Shaping a minibinder against a cupin protein

The target is a cupin domain-containing protein from Sphaerobacter thermophilus. Its site takes in an N-terminal strand, nearby strands and loops, and the C-terminal tail. The binder has 65 residues. Every structure and binding outcome here is computed rather than measured.

Target sequence: MTEFLLTPSGERRLQVIESHIEPGGGSGDGLYSLPADAEFVHVIAGRLDIEVEGNHYHLTAGDSLTFPARSPHCWRNPSADEVTHVIWVLAPSPW

Starting binder: RNPVLRWKVTRIPSPPGVIRFRGSFIDNDGRRRSVDVDIPADIPLGLAWFLARIALLRKIEEVLQ

Predicted structure:
């Protein structure tokens, strides 16, 4: 996976990240939580499977999901051969 | 000052017990630079990416000052 940090450190209102997720890439085994209020994802290209608090979502290009960042979650690119391109937002920024 | 801020973060090869991340950027002289951080491998990878971003942003800003 490759990530691009789109907001500067010290920006406390939000953090924006662009991610390029290789086929089969993901957040790893297990669920995790982040120290923010909201987490938002938008799929620019490809597919993203995401689990939040036991609910499963299968996102494709143009889809968005907003959920509590502190809720246990995980995600992966379910494609065998295509890169998934997404934007993530955390609000507020954990800075 | 350039208003577009884009720093690249990649996972690179690491010894056992850590996950190593590299932050790549262009410094104030226009040179390509990088910094590395190690995150304990015993946490979920998504959390490791989050912690790596925080640590790398701090290191990159120190270089740019």
């Amino acid at each position: 996976m490759t990530e691009f940090l789109l907001t500067p450190s010290g920006e406390r209102r939000l953090q924006v990240i662009e991610s390029h997720i290789e086929p089969g890439g993901g957040s790893g085994d297990g669920l995790y939580s982040l120290p923010a209020d909201a987490e938002f994802v938008h799929v620019i290209a490809g597919r993203l499977d995401i689990e939040v608090e036991g609910n499963h979502y299968h996102l494709t290009a143009g889809d968005s999901l907003t959920f509590p960042a502190r809720s246990p979650h995980c995600w992966r690119n379910p494609s065998a051969d295509e890169v998934t391109h997404v934007i993530w937002v955390l609000a507020p920024s954990p800075w | 000052r350039n208003p577009v801020l884009r720093w690249k973060v990649t996972r690179i090869p690491s010894p056992p017990g850590v996950i190593r991340f590299r932050g790549s950027f262009i410094d104030n002289d226009g040179r390509r630079r990088s910094v590395d951080v190690d995150i304990p491998a015993d946490i979920p990878l998504g959390l490791a990416w989050f912690l790596a971003r925080i640590a790398l942003l701090r290191k990159i800003e120190e270089v740019l000052q």

At the start, the binder's first strand pairs with the target's backbone at Glu3 and Leu5. Its helix runs from the target's Ser27 and Tyr32 across a nonpolar patch that includes Leu34, Leu90 and Trp95. Each candidate is made from the best design so far, the incumbent, and compared with it.

Q: If we swap in Val4Ala, Val9Ile and Leu57Val, is the binder predicted to hold the target differently?

A: Yes, its predicted hold is far better, and this candidate becomes the incumbent. Binder position 4 has no steady contact either way. Ile9, like valine a branched residue suited to strands, keeps the backbone hydrogen bond to target Glu3 and the contact with target Leu5. The shorter Val57 leaves target Leu5 but stays against Trp95. Elsewhere, binder Leu5 and Arg58 lose contact with target Pro8 and Trp95, respectively. These contacts do not explain the gain, and no single change can be credited.

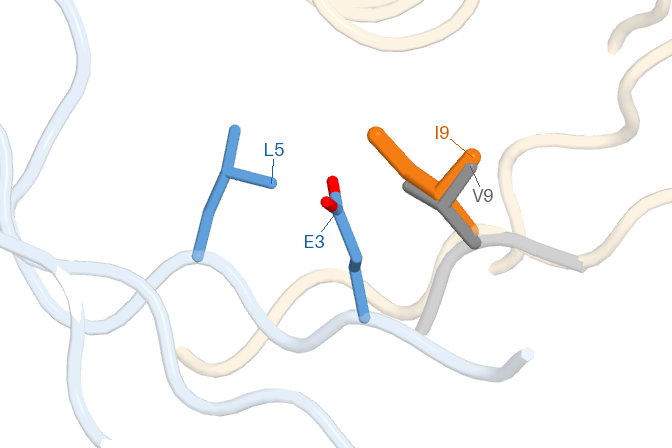
Val9Ile beside target Glu3 and Leu5, with the old side chain gray, the new one orange and target residues blue. Dashes in these pictures mark polar contacts in a single prediction; the description keeps to bonds found in a majority of the models.

Q: Would I regret ordering Ile9Glu, Leu47His and Phe50Ser, going by predicted binding?

A: Probably; predicted binding is far worse. The candidate cannot be placed reliably on the target. In the incumbent, Ile9 meets target Leu5, Leu47 meets Tyr32, and Phe50 lies among Leu34, Pro35, Leu90 and Pro94. Polar replacements plausibly suit these greasy surfaces poorly.

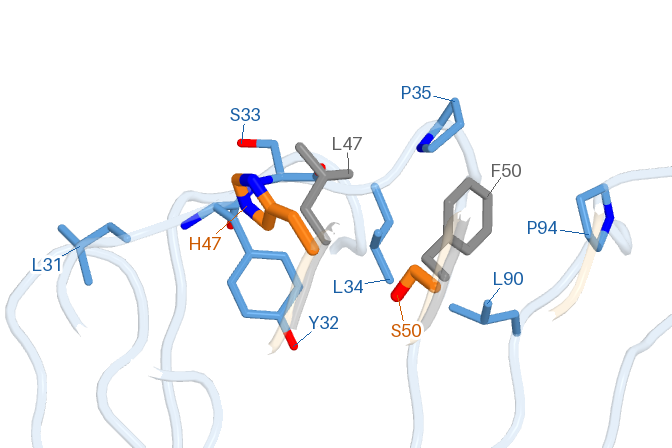
Phe50Ser and Leu47His, overlaid on the incumbent's pose near target Tyr32, Leu34, Pro35, Leu90 and Pro94.

Q: With Gly46Leu, Arg53Phe and Glu61Gln, is the binder expected to bind less or more avidly?

A: Far less avidly, by prediction. Its position on the target is uncertain. The incumbent's Gly46 hydrogen-bonds to the backbone of target Ser27, Arg53 forms a salt bridge with Glu3, and Glu61 hydrogen-bonds to Ser9. Leucine may crowd the Ser27 loop, and phenylalanine cannot supply the charge.

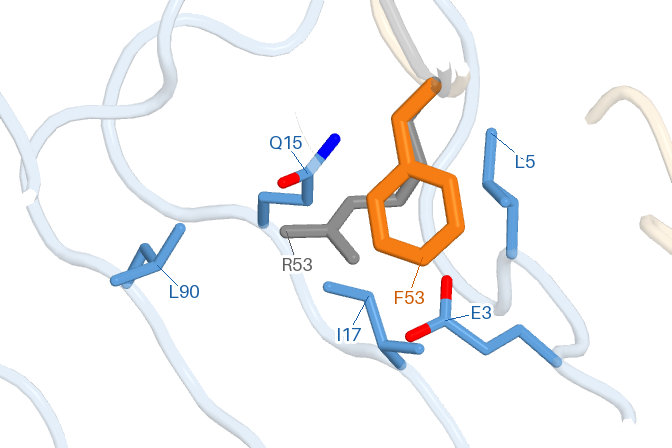
Arg53Phe, overlaid on the incumbent's pose near target Glu3, Leu5 and Ile17.

Q: What do Arg6Thr, Pro44Leu and Phe50Glu do to computed affinity?

A: Computed affinity falls steeply. No dependable complex emerges. Threonine cannot reproduce binder Arg6's salt bridge with target Glu18, leucine replaces a rigid proline beside target Tyr32, and glutamate would bring a charge into the nonpolar patch that Phe50 covers. Any of these could contribute.

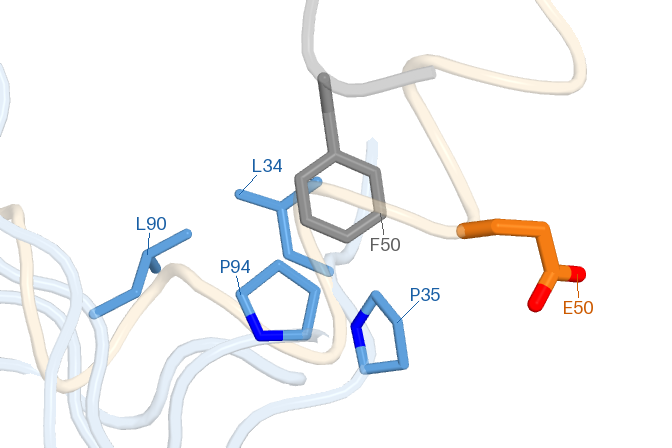
Phe50Glu, overlaid on the incumbent's pose among target Leu34, Pro35, Leu90 and Pro94.

Q: Do Phe50Val, Arg53Ile and Glu61Asp alter the binder's modelled grip?

A: Yes, the modelled grip is far weaker. The binder's placement is again doubtful. Valine is nonpolar but may be too small to span target Leu34 and Leu90, isoleucine has no charge for target Glu3, and aspartate has less reach toward target Ser9. Their effects cannot be separated.

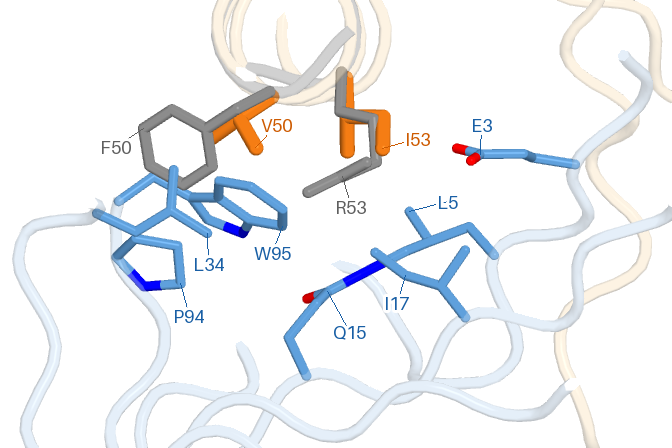
Arg53Ile and Phe50Val near target Glu3, Leu5, Ile17, Leu34, Pro94 and Trp95.

Q: Is a candidate with Arg6Gln, Arg11Gln and Pro44Phe an order I would regret?

A: Probably; binding is predicted to be much worse. There is no trustworthy arrangement to inspect. Binder Arg11 only grazes target Met1, so likelier causes are the charge removed opposite target Glu18 or the bulky ring introduced beside target Tyr32.

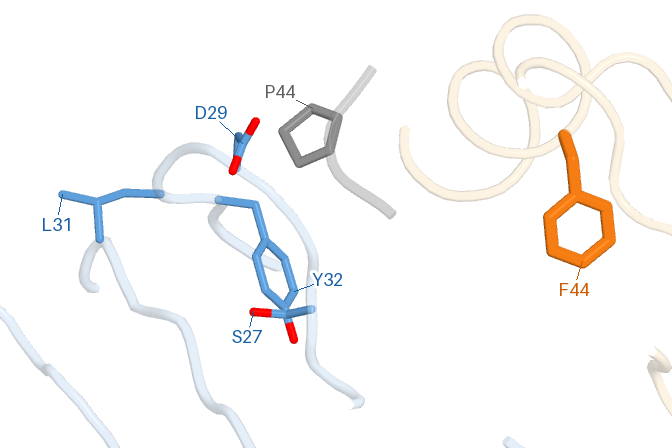
Pro44Phe, overlaid on the incumbent's pose near target Ser27, Asp29, Leu31 and Tyr32.

Q: Do Lys8Ala, Arg11Phe and Leu45Trp make predicted binding less or more avid?

A: Predicted binding is far less avid. The candidate finds no convincing position. Alanine lacks the long chain that binder Lys8 lays across target Thr2 and Phe4, and tryptophan may be too large where Leu45 meets target Ser27. The Arg11 change could matter too, despite that residue's faint contact.

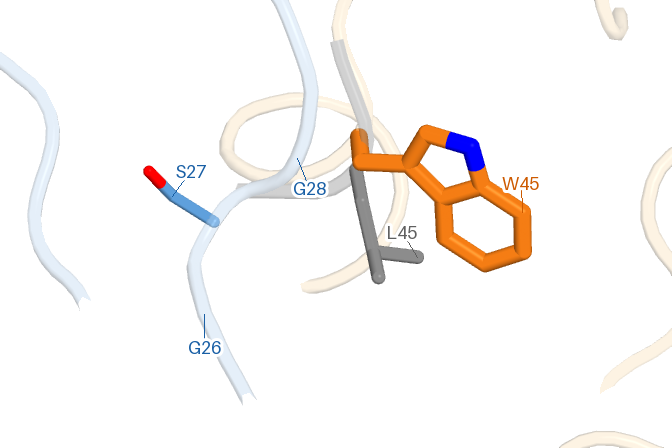
Leu45Trp beside target Gly26, Ser27 and Gly28.

Q: How does Leu45Phe affect modelled affinity?

A: Modelled affinity decreases. Phe45 keeps both the backbone hydrogen bond and the side-on contact with target Ser27, so the contacts give no clear reason. This glycine-rich target loop may accommodate leucine better than an aromatic ring, which would also fit the tryptophan candidate.

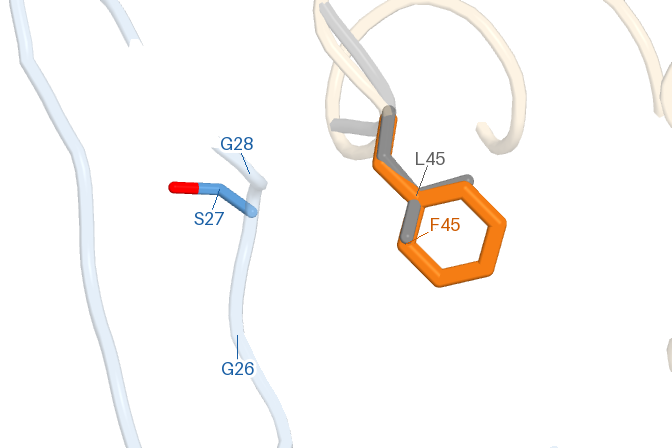
Leu45Phe beside target Gly26, Ser27 and Gly28.

Q: If we swap in Trp7Met, does the predicted hold differ?

A: Not really; the prediction is about the same, and the incumbent keeps Trp7. Methionine retains the backbone hydrogen bond and contact with target Leu5 but no longer reaches Ser9. Binder Ile9 and Arg53 also lose touch with target Leu5. Strand pairing seems to matter more here than the large ring.

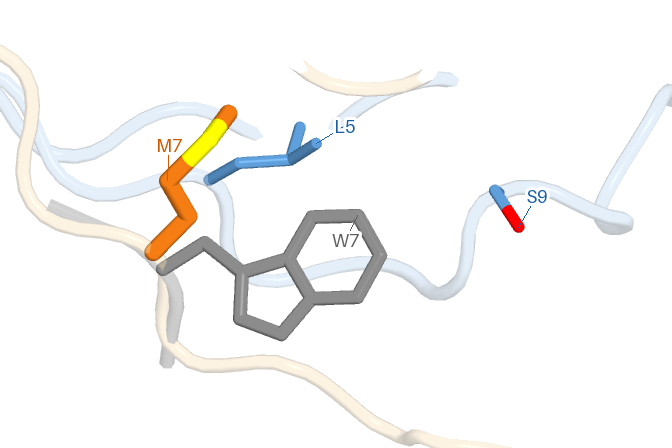
Trp7Met beside target Leu5 and Ser9.

Q: Would ordering Leu5Trp, Arg6Met and Gly46Thr be a cause for regret?

A: Probably; expected binding drops sharply. How this candidate would sit is unresolved. Binder Leu5 only brushes the target, whereas methionine removes the charge facing target Glu18, and threonine adds a branched side chain close to the target's Ser27 loop. Those two are the stronger suspects.

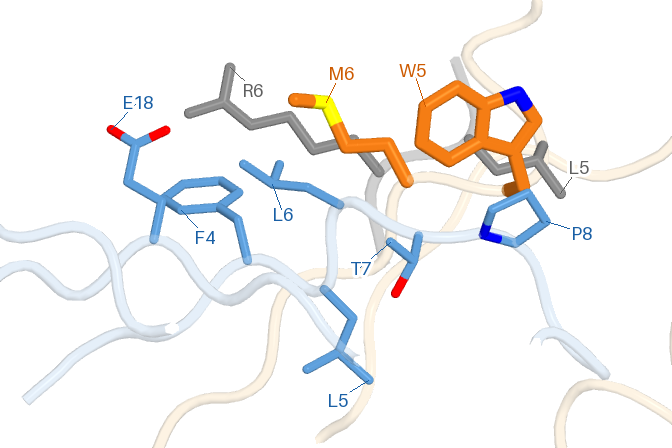
Leu5Trp and Arg6Met near target Phe4, Leu5, Leu6, Pro8 and Glu18.

Q: Is the Leu5Glu candidate expected to bind less or more avidly than the incumbent?

A: More avidly, by prediction, and it becomes the incumbent. The binder's leucine skims target Leu5 and Leu6, and the glutamate skims only Leu5. No new bond accounts for the gain, though a charged side chain may suit a loop position at the edge of the interface.

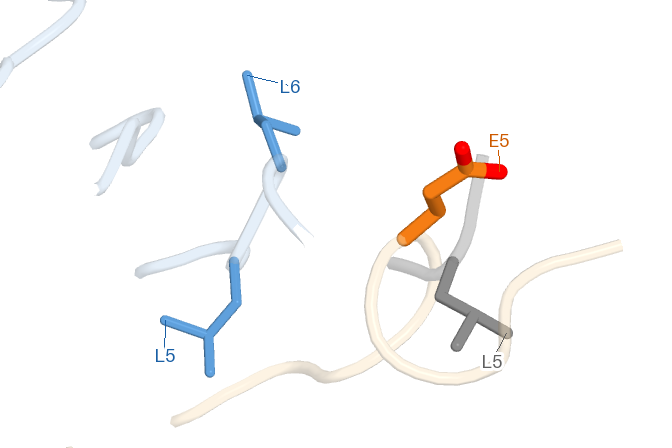
Leu5Glu near target Leu5 and Leu6.

Q: What is the effect of Pro3Leu on computed affinity?

A: Computed affinity increases, so Leu3 is carried forward. The proline has no steady target contact, and leucine only grazes target Pro8. However, neighbouring binder Ala4 now rests against target Leu6 and Thr7. Removing proline's backbone constraint may let this loop settle closer.

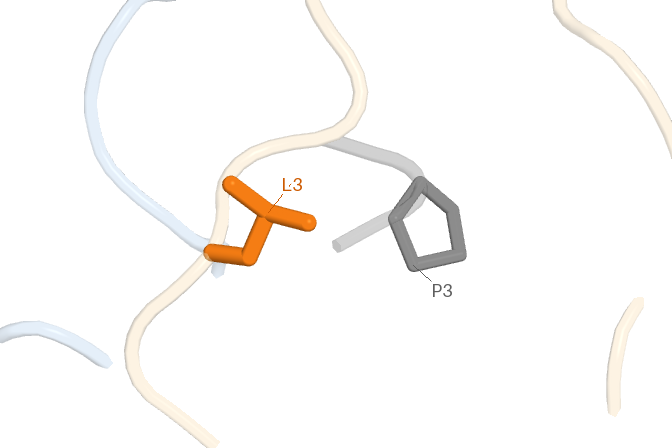
Pro3Leu, with the previous binder overlaid on the new pose and no target residue close enough to draw.

Q: With Gly46Tyr swapped in, does the modelled hold change?

A: Yes, the modelled hold is far poorer. Tyr46 keeps the backbone hydrogen bond to target Ser27 and gains contact with Tyr32, but binder Pro44 and Leu47 lose Tyr32, and Leu45 loses its hydrogen bond to Ser27. New contacts, from Leu45 to target Gly28 and from Phe50 and Arg53 to target Trp95, do not compensate. The ring appears to displace its neighbours, suggesting that glycine's lack of a side chain is what fits here.

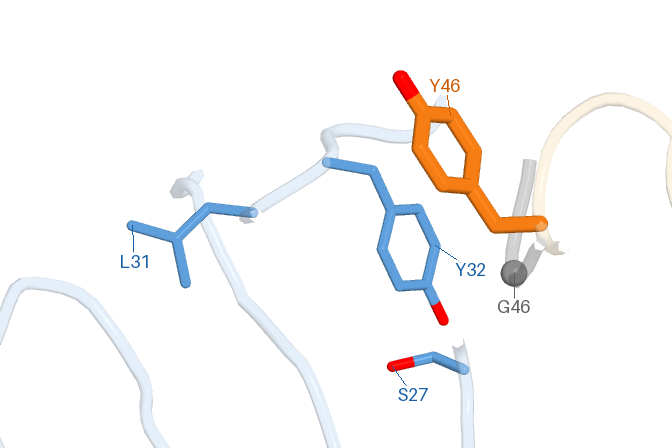
Gly46Tyr near target Ser27, Leu31 and Tyr32.

Q: Would I regret an order for Leu3Ile, Arg6Lys and Gly46Leu?

A: Probably; predicted binding is far weaker. No reliable complex forms in the prediction. Binder position 3 hardly meets the target, and lysine keeps the charge facing target Glu18, though with a different reach. Crowding at position 46 would fit the other substitutions there, but this candidate does not isolate it.

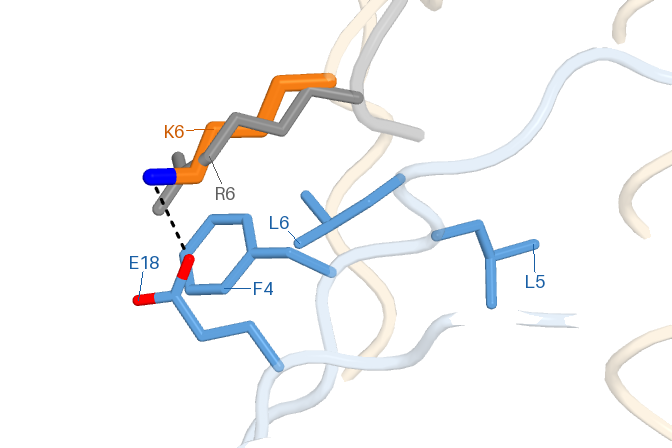
Arg6Lys near target Phe4, Leu5, Leu6 and Glu18.

Q: Does Glu62Arg make expected binding less or more avid?

A: Expected binding is about equally avid, and the incumbent stays. Neither side chain at this position on the binder's helix makes steady target contact, which plausibly explains why reversing the charge matters so little.

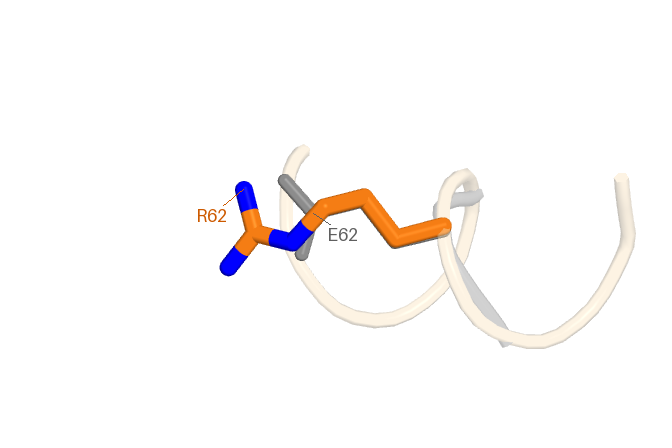
Glu62Arg, with no target residue close enough to draw.

Q: How does Arg53Ser affect predicted affinity?

A: Predicted affinity decreases greatly. Arginine pairs with target Glu3, hydrogen-bonds to Gln15 and lays its chain along Leu5 and Ile17. Serine gives all this up for a hydrogen bond and contact with target Trp95. Binder Phe50 also gains Trp95, while Ala4 loses target Leu6, Thr7 and Pro8. This spot seems to need both length and positive charge, a combination that phenylalanine and isoleucine also lack.

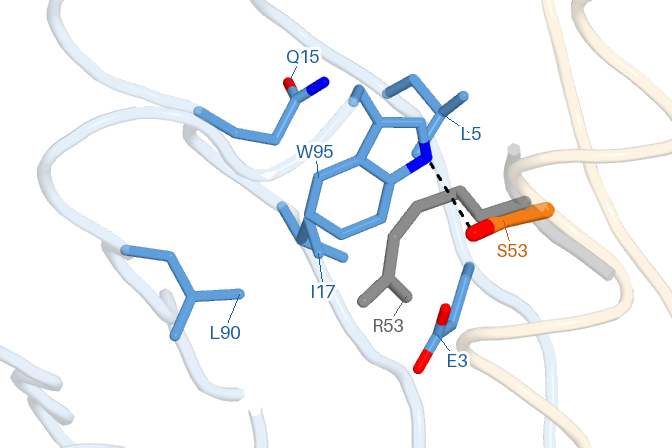
Arg53Ser near target Glu3, Leu5, Gln15, Ile17 and Trp95.

Q: If we swap in Arg1Asn, Ser24Glu and Glu61Leu, is the predicted hold any different?

A: Yes, it is predicted to be better, and all three changes are kept. Binder position 1 still just brushes target Pro8, and position 24 still has no steady contact. Leu61 gives up glutamate's hydrogen bond to target Ser9 and now only grazes it, while binder Glu5 gains hydrogen bonds to that serine, including its backbone. Binder Arg6 gains a backbone hydrogen bond with target Leu5, and Arg53 loses its bond to target Gln15. Closer anchoring of the binder's N-terminal region may explain the gain, but no one change is isolated.

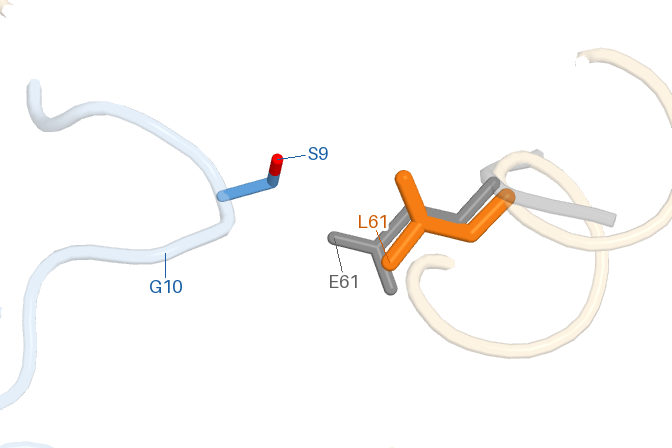
Glu61Leu near target Ser9 and Gly10.

This last incumbent is the best design overall, with a confidently modelled interface and far better predicted binding than the start. It carries Arg1Asn, Pro3Leu, Val4Ala, Leu5Glu, Val9Ile, Ser24Glu, Leu57Val and Glu61Leu.

Final binder: NNLAERWKITRIPSPPGVIRFRGEFIDNDGRRRSVDVDIPADIPLGLAWFLARIALVRKILEVLQ

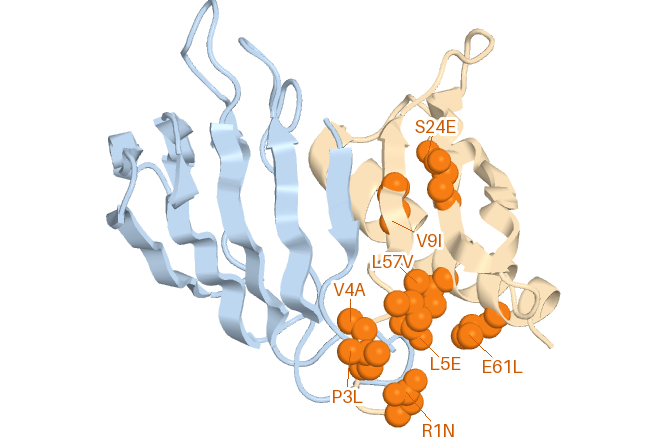
The final complex, with the target pale blue, the binder pale orange and side chains that differ from the start as orange spheres.

For this target, the predictions favor a binder strand whose positions 6, 7 and 9 pair with the backbone of target Leu5 and Glu3. Position 7 accepts tryptophan or methionine, and branched, nonpolar Ile9 lies against target Leu5. In the preceding loop they favor leucine over proline at 3 and glutamate over leucine at 5, where it can reach target Ser9.

On the helix, the clearest predicted preferences are leucine at 45, glycine at 46 and arginine at 53, facing target Glu3. Arg6 opposite target Glu18, Pro44 and Leu47 against Tyr32, and Phe50 in the nonpolar patch also look worth keeping, though they are only ever changed alongside other residues. Nonpolar Ile54 and Val57 cover target Trp95. The predictions argue against bulk beside the target's Ser27 loop, against short or uncharged side chains at binder position 53 and, less firmly, against small or polar ones at 50.